# Minibinder design against a Microcystis SH3b domain-containing protein

The target was an SH3b domain-containing protein from Microcystis, and the sequence used may represent only part of it.

Target sequence: MAQGKVTARTLNLRTAPNTGSGVLTSLPTGEIIDILSTITGGTYPVGSGTSNQWHNVRVDDKTGFVAAAFVQLLAPPGTLQGNIESAQPGLIGFDCASKLNPTLINKFANDPKGFRYCLRYLSLGAQQTNVDLSRQEAEDILASGLALSPVQRVRRAGWSPTGSLGTNTGQNASNNAVSVGFPPGINIWLDLEGVKAGTSASNVIAYCNNWFDEVAAKNYVPGIYVGADAILTGTQLANLKFQHYWKSGSTVPSIPGRGYQLIQTIPNPPLGLLRHGIHIDLNVTQTDSLGGQVIWLRR

The site combined a helical stretch (Ser164, Leu165, Asn168, Thr169, Gln171 and Asn172) with several loops. These carried the basic residues Arg153, Arg155 and Arg156, the nonpolar Ala97, Leu124 and Val131, and the polar Thr129, Asn130 and Ser160.

Starting binder: MIDFSDILDRARAVGRMTKRDAARELDRLIDELEARYPDNRDAEDLINIIDGHRREMKYSDDLEAAFESFLERLSAFERKVR

The predicted pose of the binder on its target:
Amino acid sequence: MAQGKVTARTLNLRTAPNTGSGVLTSLPTGEIIDILSTITGGTYPVGSGTSNQWHNVRVDDKTGFVAAAFVQLLAPPGTLQGNIESAQPGLIGFDCASKLNPTLINKFANDPKGFRYCLRYLSLGAQQTNVDLSRQEAEDILASGLALSPVQRVRRAGWSPTGSLGTNTGQNASNNAVSVGFPPGINIWLDLEGVKAGTSASNVIAYCNNWFDEVAAKNYVPGIYVGADAILTGTQLANLKFQHYWKSGSTVPSIPGRGYQLIQTIPNPPLGLLRHGIHIDLNVTQTDSLGGQVIWLRR
Amino acid sequence: MIDFSDILDRARAVGRMTKRDAARELDRLIDELEARYPDNRDAEDLINIIDGHRREMKYSDDLEAAFESFLERLSAFERKVR
């Protein structure tokens, strides 16, 4: 289903997902493997820490288990090419509503602020519009060295989320991500903000979780941007199905027990920062309290 | 079942309006669809098309092409729900 590339000098292919199990063979750096599933198994050292994550893999005619920390996920053939990776903490990037042409992409990729990634919009509708992220724009962004993650547009402020709408826009988000060419395994972000006052928390929760289900059904990893007037409490947000949270530059609740993995560092509404002639929001990555990180595509 | 003809005609007519008046009319159409047809999939789809054009008007550097695309999406919607 997915492919990976071995990053360790040698990586044991084992009979079970633990370091006590038998070794079927050793895989060299750069070996391409098919990843069948990912599971929690025995712990093993990774640098100064540990991991318990394992891939069930196929290599040639053999199947077995490898320590996942030593495998770089690859995009499948036919999709946007690159590495599916977790973001290091402390990286600076931007998000913007404006389409990025090659001139703008070059300006941002070479910007003295050291931008490492951008987030661009998926449509709410069944197809991308002219100002939404296109395949060609995504190719140009990735070719520049910027990492890329998509976020779906939000309805106009004063909108009323419902479970039905969450299913509708979640199907559109996942279908549009496929159409743009995103490989499975990256974050797609829900933009929750501007909810009409008086909207019930149960309707907002149903919107978010139904959206989650539709995006996850295409093997994307749903994330949620929490903006102004999201109306859910931090506890309600934490009890959503999401494991990836992006903090608006506005005042928004903390996420109990986890926190945020991506943080806007300059207030968004109404304008944001003007840079290279377009409005952007600045972002910084971090590792949350549970070790979670943004997952994006980078070439 | 639902006849969207009036809303579709009004949406198409925004091309003859100023940018400000078009934006107001598109917002009005969204509000009408939300109020009349809650939890209706076709109404949700039409709202998404209208909202998409609202954003094209704000961010596009070619408003003529944006409106042509909007008209195509409206026509495709009309064929779907017929």

The 82-residue binder faced the site mainly with helices 2 and 3. All changes were made to the binder, and every residue numbered above 82 belongs to the target. Both the complexes and the binding outcomes described here were computed, not measured.

## Helix 3 and its neighbors

The first design, Arg41Lys/Asp51Ser/Arg73Asn, showed a large decrease in predicted affinity. Arg41, on helix 3, had rested against Asn168 and hydrogen-bonded to Gln171. Asp51, on the same helix, had only grazed the target, while Arg73, on helix 4, had bonded to the Gln128 backbone. Shorter replacements may have missed these partners, but the variant had no reliable pose in which to check.

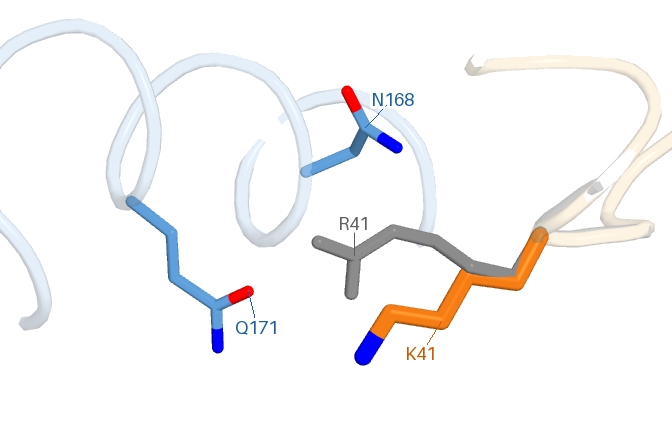
Arg41Lys, laid onto the earlier pose near Asn168 and Gln171, with the old side chain gray, the new one orange and target residues blue. Dashes in these pictures mark polar contacts in a single prediction; the text counts only contacts that most of the models share.

Glu44Val/Tyr59Ala also decreased predicted affinity sharply. On helix 3, Glu44 had hydrogen-bonded to Ser164 and lain against Leu165 and Asn168, and Tyr59 had covered Ala97 and Val131. Valine's side chain cannot hydrogen-bond and alanine covers little surface, so either could explain why no convincing complex emerged.

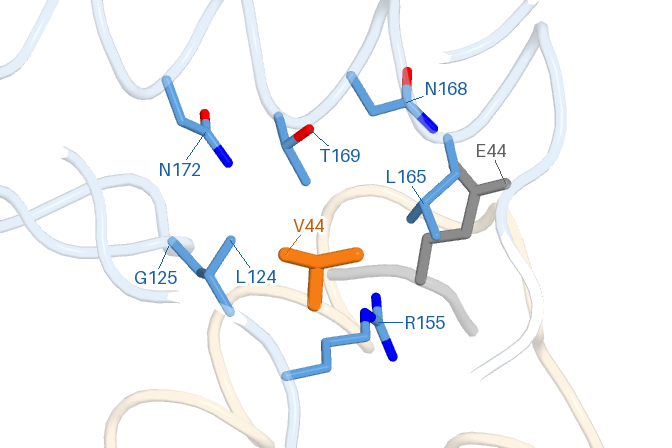
Glu44Val, with target residues including Leu165, Asn168 and Thr169.

With Asp27Lys/Arg41His, predicted affinity fell steeply and the binder's placement became uncertain. Asp27, on helix 2, had formed a salt bridge with Arg156, which lysine would be expected to repel. Histidine may also have been too short to reach Gln171.

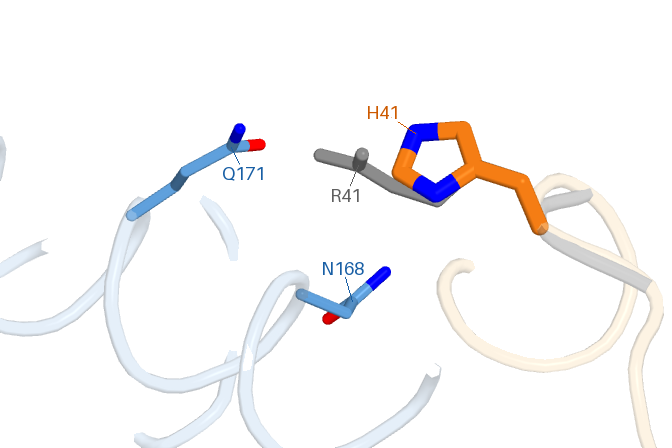
Arg41His, laid onto the earlier pose beside Asn168 and Gln171.

Asp27Leu/Arg41Ala brought another large decrease in predicted affinity, again without a dependable pose. Nonpolar side chains could supply neither the salt bridge to Arg156 nor the hydrogen bond to Gln171, though the two effects could not be separated.

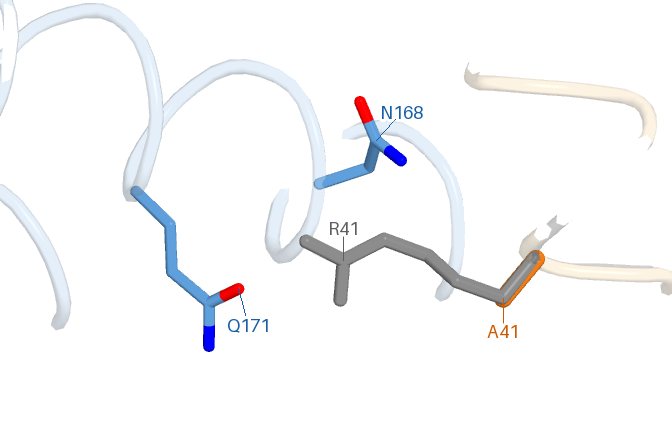
Arg41Ala, superimposed on the earlier pose with Asn168 and Gln171.

For Gly52Thr/Tyr59Val, predicted affinity was far lower, and the complex could not be modeled with confidence. Gly52 had just brushed Thr129, so threonine may have crowded that part of helix 3. Valine probably lacked tyrosine's reach toward Ala97 and Val131. The starting sequence remained the best design so far.

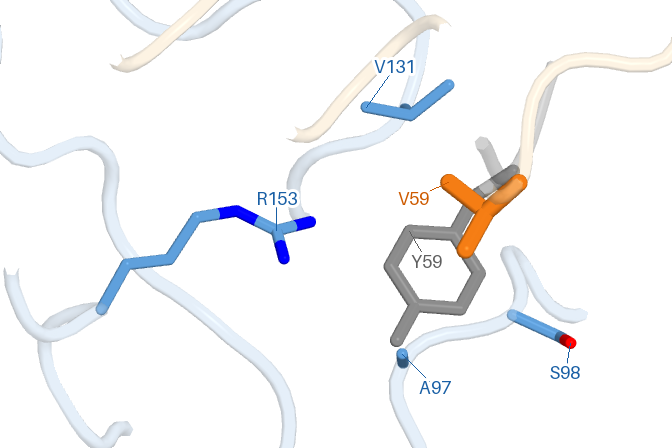
Tyr59Val, with Ala97, Ser98, Val131 and Arg153.

## Between the arginine loop and the target helix

Ile47Met/Arg54Tyr, both on helix 3, increased predicted affinity. Met47 touched Arg155 less than isoleucine had, and neither residue at position 54 made steady contact. Elsewhere, the binder's Glu34 traded its Arg155 salt bridge for hydrogen bonds to Ser160, and Glu56 lost its bond to Thr129. The contacts did not clearly explain the gain, though removing a positive charge near a basic loop may have helped. Both changes were carried forward.

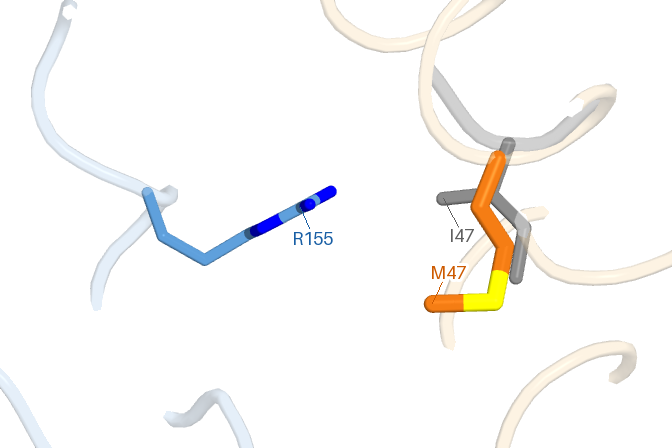
Ile47Met beside the target's Arg155.

Predicted affinity decreased greatly with Asn48Asp/Ser69Pro. Asn48, on helix 3, had hydrogen-bonded to Arg155, Asn168 and the Leu124 backbone. Aspartate formed a salt bridge with Arg155 but lost the bonds to the other partners, plausibly because it cannot donate hydrogen bonds. Position 69 barely met Asn130 before or after, but proline could have distorted helix 4.

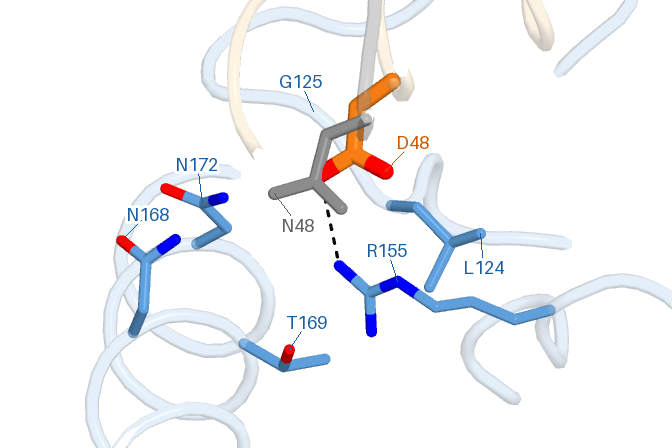
Asn48Asp among target residues including Leu124, Arg155 and Asn168.

Arg41His/Asp45Tyr left predicted affinity far below that of the best design so far, with no trustworthy pose. Both original helix 3 residues had engaged Asn168, Asp45 through a hydrogen bond. Rigid rings may have fitted this polar surface poorly.

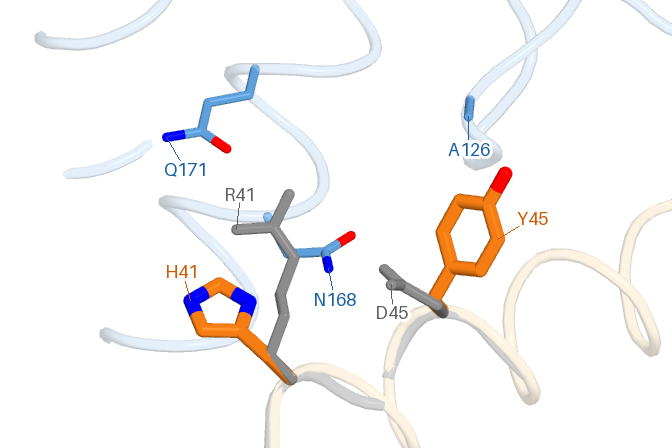
Arg41His/Asp45Tyr, laid onto the earlier pose near Ala126, Asn168 and Gln171.

A large decrease in predicted affinity followed Glu44Lys/Asp51Gly/Arg55Lys, and the pose was unresolved. Glu44 had bonded to Ser164 and the Leu165 backbone, Asp51 had leaned on Leu124, and Arg55 had lain against Arg153 while bonding to the Val154 backbone. The changes made helix 3 more positive opposite an arginine-rich site, and glycine may also have loosened the helix.

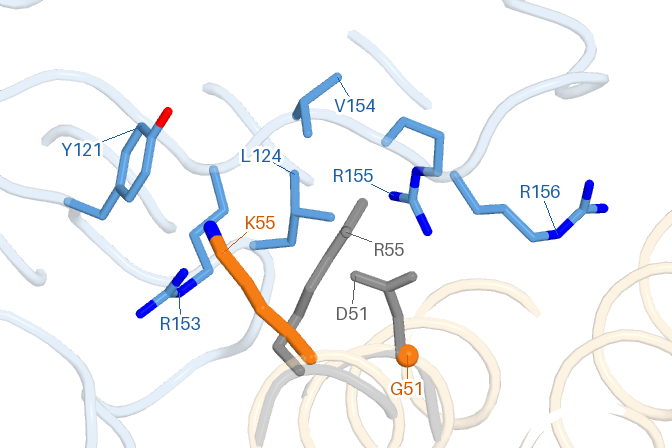
Arg55Lys/Asp51Gly, laid onto the earlier pose with Leu124 and the Arg153 to Arg156 loop.

Glu44Gln/Asp51Glu increased predicted affinity. Gln44 kept the hydrogen bond to Ser164, though not the one to the Leu165 backbone. Glu51, one methylene longer than aspartate, still touched Leu124 and now formed a salt bridge with Arg155 and a hydrogen bond to the Arg156 backbone. That reach was the likelier source of the gain, although neither change was tested alone. This became the best design so far.

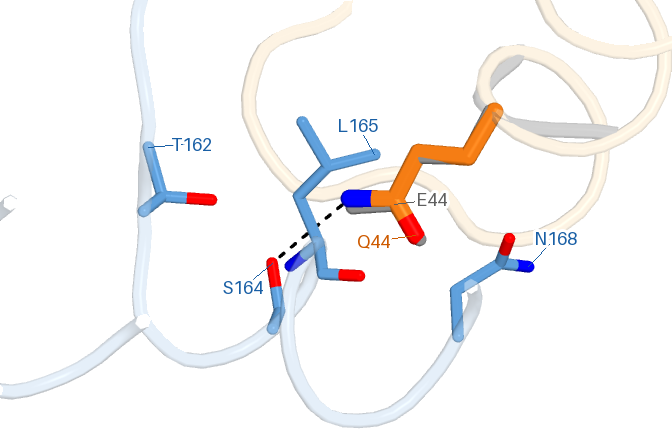
Glu44Gln with Thr162, Ser164, Leu165 and Asn168.

## The Leu124 patch and helix 2

Glu34Asp/Asn48Gln decreased predicted affinity markedly. On helix 2, the shorter Asp34 lost the bond to the Ser160 backbone and found no steady partner. Gln48 still bonded to Arg155 and Asn168, but no longer to the Leu124 backbone, and the binder's Ile30 slipped off Arg156. Length may have mattered at either position, even with the chemistry conserved.

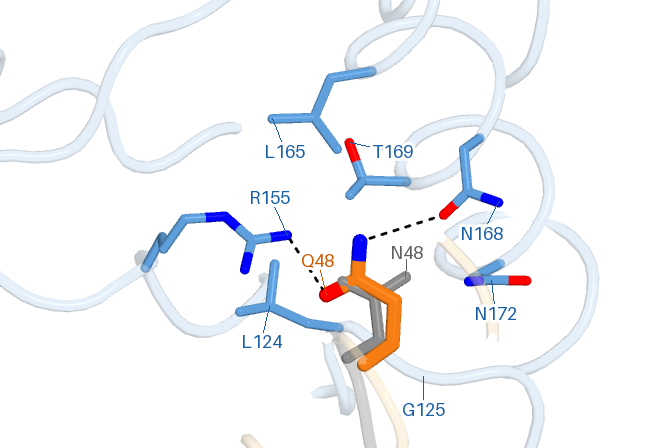
Asn48Gln, with nearby Leu124, Gly125, Arg155 and Asn168.

Under Asp27Lys/Asn48Leu, predicted affinity dropped a long way and no reliable complex was obtained. Lysine put a positive charge where aspartate had paired with Arg156, while leucine removed the side chain's hydrogen bonding at position 48. This design alone could not show which mattered more.

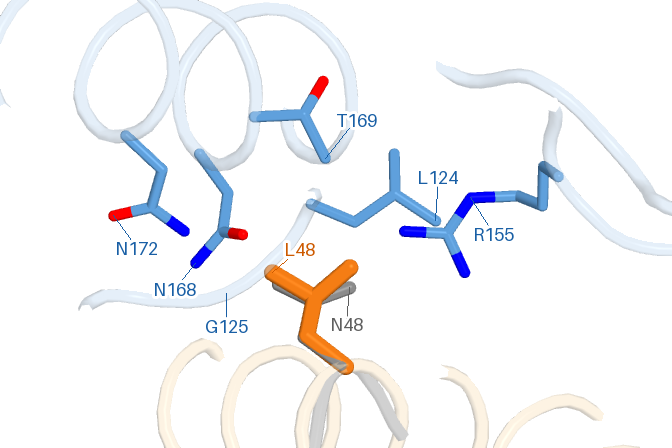
Asn48Leu, laid onto the earlier pose near Leu124, Arg155, Asn168 and Thr169.

Asp27Ser/Asn48Leu/Arg55Asn increased predicted affinity. Ser27 only skimmed Arg156, and Leu48 exchanged hydrogen bonds for packing against Leu124 and Thr169. Asn55 stayed against Arg153 without the like charge, but lost the bond to the Val154 backbone. The binder's Glu34 regained its Arg155 salt bridge, and Arg41 and Gln44 bonded to Asn168. Nonpolar packing and reduced repulsion may both have contributed. Since leucine was acceptable here, Lys27 looked the likelier culprit in the previous design. All three changes were kept.

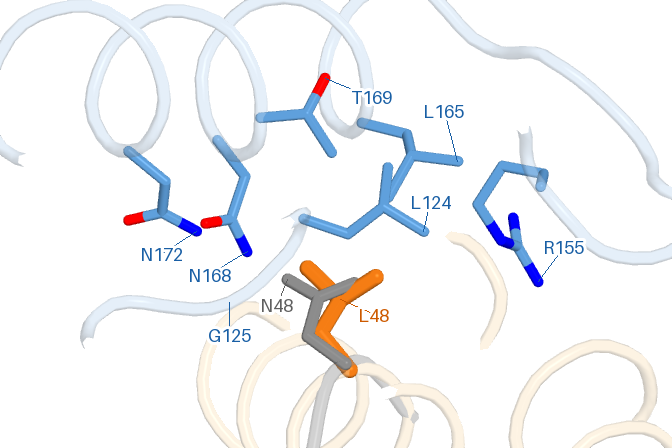
Asn48Leu, with target residues including Leu124, Leu165 and Thr169.

Predicted affinity decreased drastically for Arg41His/Leu48Arg, which had no settled pose. Histidine replaced an arginine that now bonded to both Asn168 and Gln171. Arg48 would have put a long, charged side chain on the Leu124 patch near Arg155, probably an unfavorable setting.

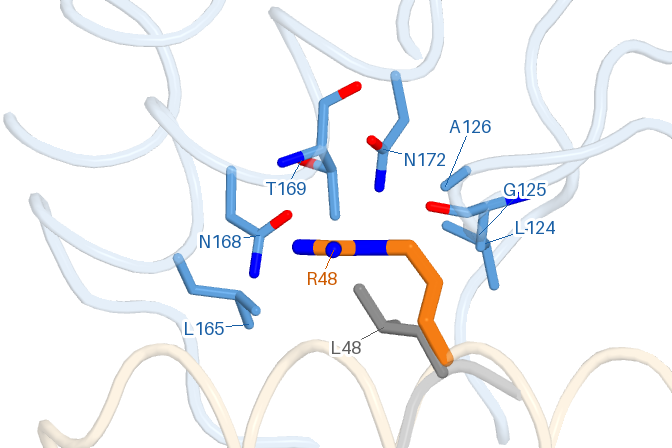
Leu48Arg, laid onto the earlier pose among residues including Leu124, Asn168 and Thr169.

Asp31Gly/Leu48Ile/Glu51Asn likewise produced a large decrease in predicted affinity and an uncertain placement. It removed the acids behind the salt bridges from Asp31, on helix 2, to Arg156 and from Glu51 to Arg155. Isoleucine, branching closer to the backbone, may also have fitted differently against Leu124.

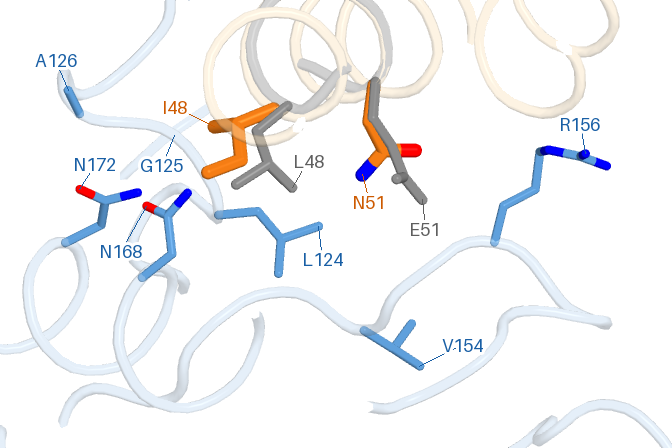
Leu48Ile/Glu51Asn, laid onto the earlier pose with residues including Leu124, Val154, Arg156 and Asn168.

## Polar contacts across the site

Arg41Leu/Tyr54Ser/Ser60Gly decreased predicted affinity. Leu41 scarcely reached Asn168 and lost arginine's hydrogen bonds. Tyr54 had by now settled against Arg156, a contact serine did not keep. In the loop after helix 3, Gly60 gave up the hydrogen bond to Asn130. New bonds from the binder's Glu56 to Thr129 and the Val131 backbone apparently did not compensate.

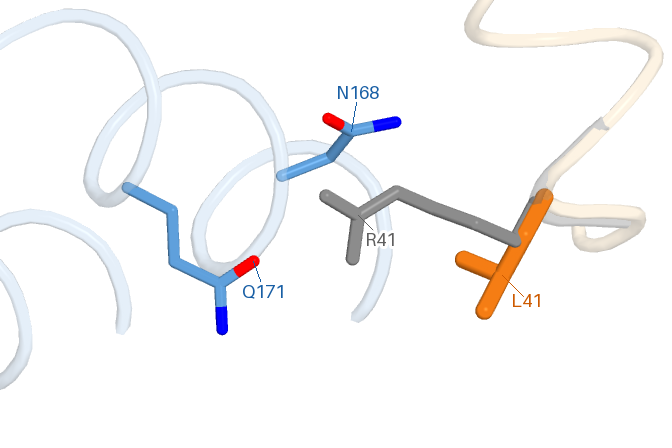
Arg41Leu next to Asn168 and Gln171.

With Glu51Gln/Arg73Glu, predicted affinity decreased as well. Gln51 preserved the packing and the bond to the Arg156 backbone but lost the Arg155 salt bridge, suggesting that charge mattered there. However, Glu73 also lost arginine's contact with Thr129, so the cause was not isolated.

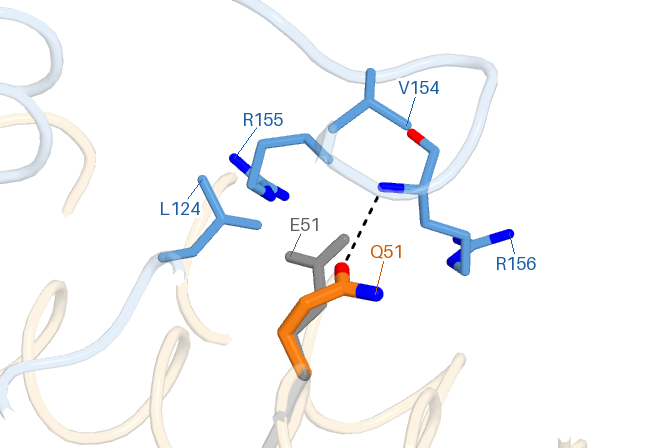
Glu51Gln with Leu124, Val154, Arg155 and Arg156.

## What the target favored

The best design overall carried Asp27Ser/Glu44Gln/Ile47Met/Asn48Leu/Asp51Glu/Arg54Tyr/Arg55Asn. Its predicted affinity was far above that of the starting binder, and its interface was modeled with confidence.

Final binder: MIDFSDILDRARAVGRMTKRDAARELSRLIDELEARYPDNRDAQDLMLIIEGHYNEMKYSDDLEAAFESFLERLSAFERKVR

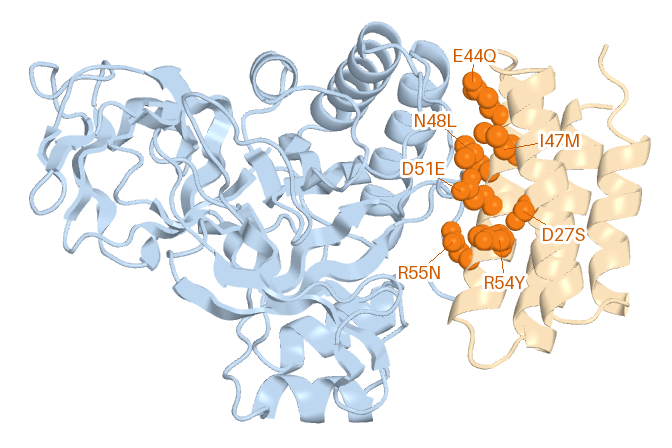
The final complex, with the target pale blue, the binder pale orange and the side chains that differ from the start as orange spheres.

At the arginine loop, the predictions favored binder acids with enough reach: Asp31 for Arg156, and Glu34 and Glu51 for Arg155. Neutral residues filled in around them, with Met47 against Arg155, Tyr54 against Arg156 and Asn55 against Arg153. Position 27 did not need its acid in this setting, but both designs with lysine there fared badly.

Along the target helix, the predictions favored hydrogen-bonding side chains at binder positions 39, 41, 44 and 45, facing Ser164, Asn168 and Gln171. Every design that replaced Arg41 lost predicted affinity, although always alongside other changes. Nonpolar packing came from Leu48 against Leu124 and Thr169, and from Tyr59 over Ala97 and Val131, while the binder's Glu56, Ser60 and Arg73 met the Thr129 to Val131 loop.

The predictions argued against adding positive charge near the target's arginines, shortening Glu34 or Tyr59, placing a charge at position 48, and introducing glycine or proline into the helices. Because every design combined changes, these preferences remained inferences.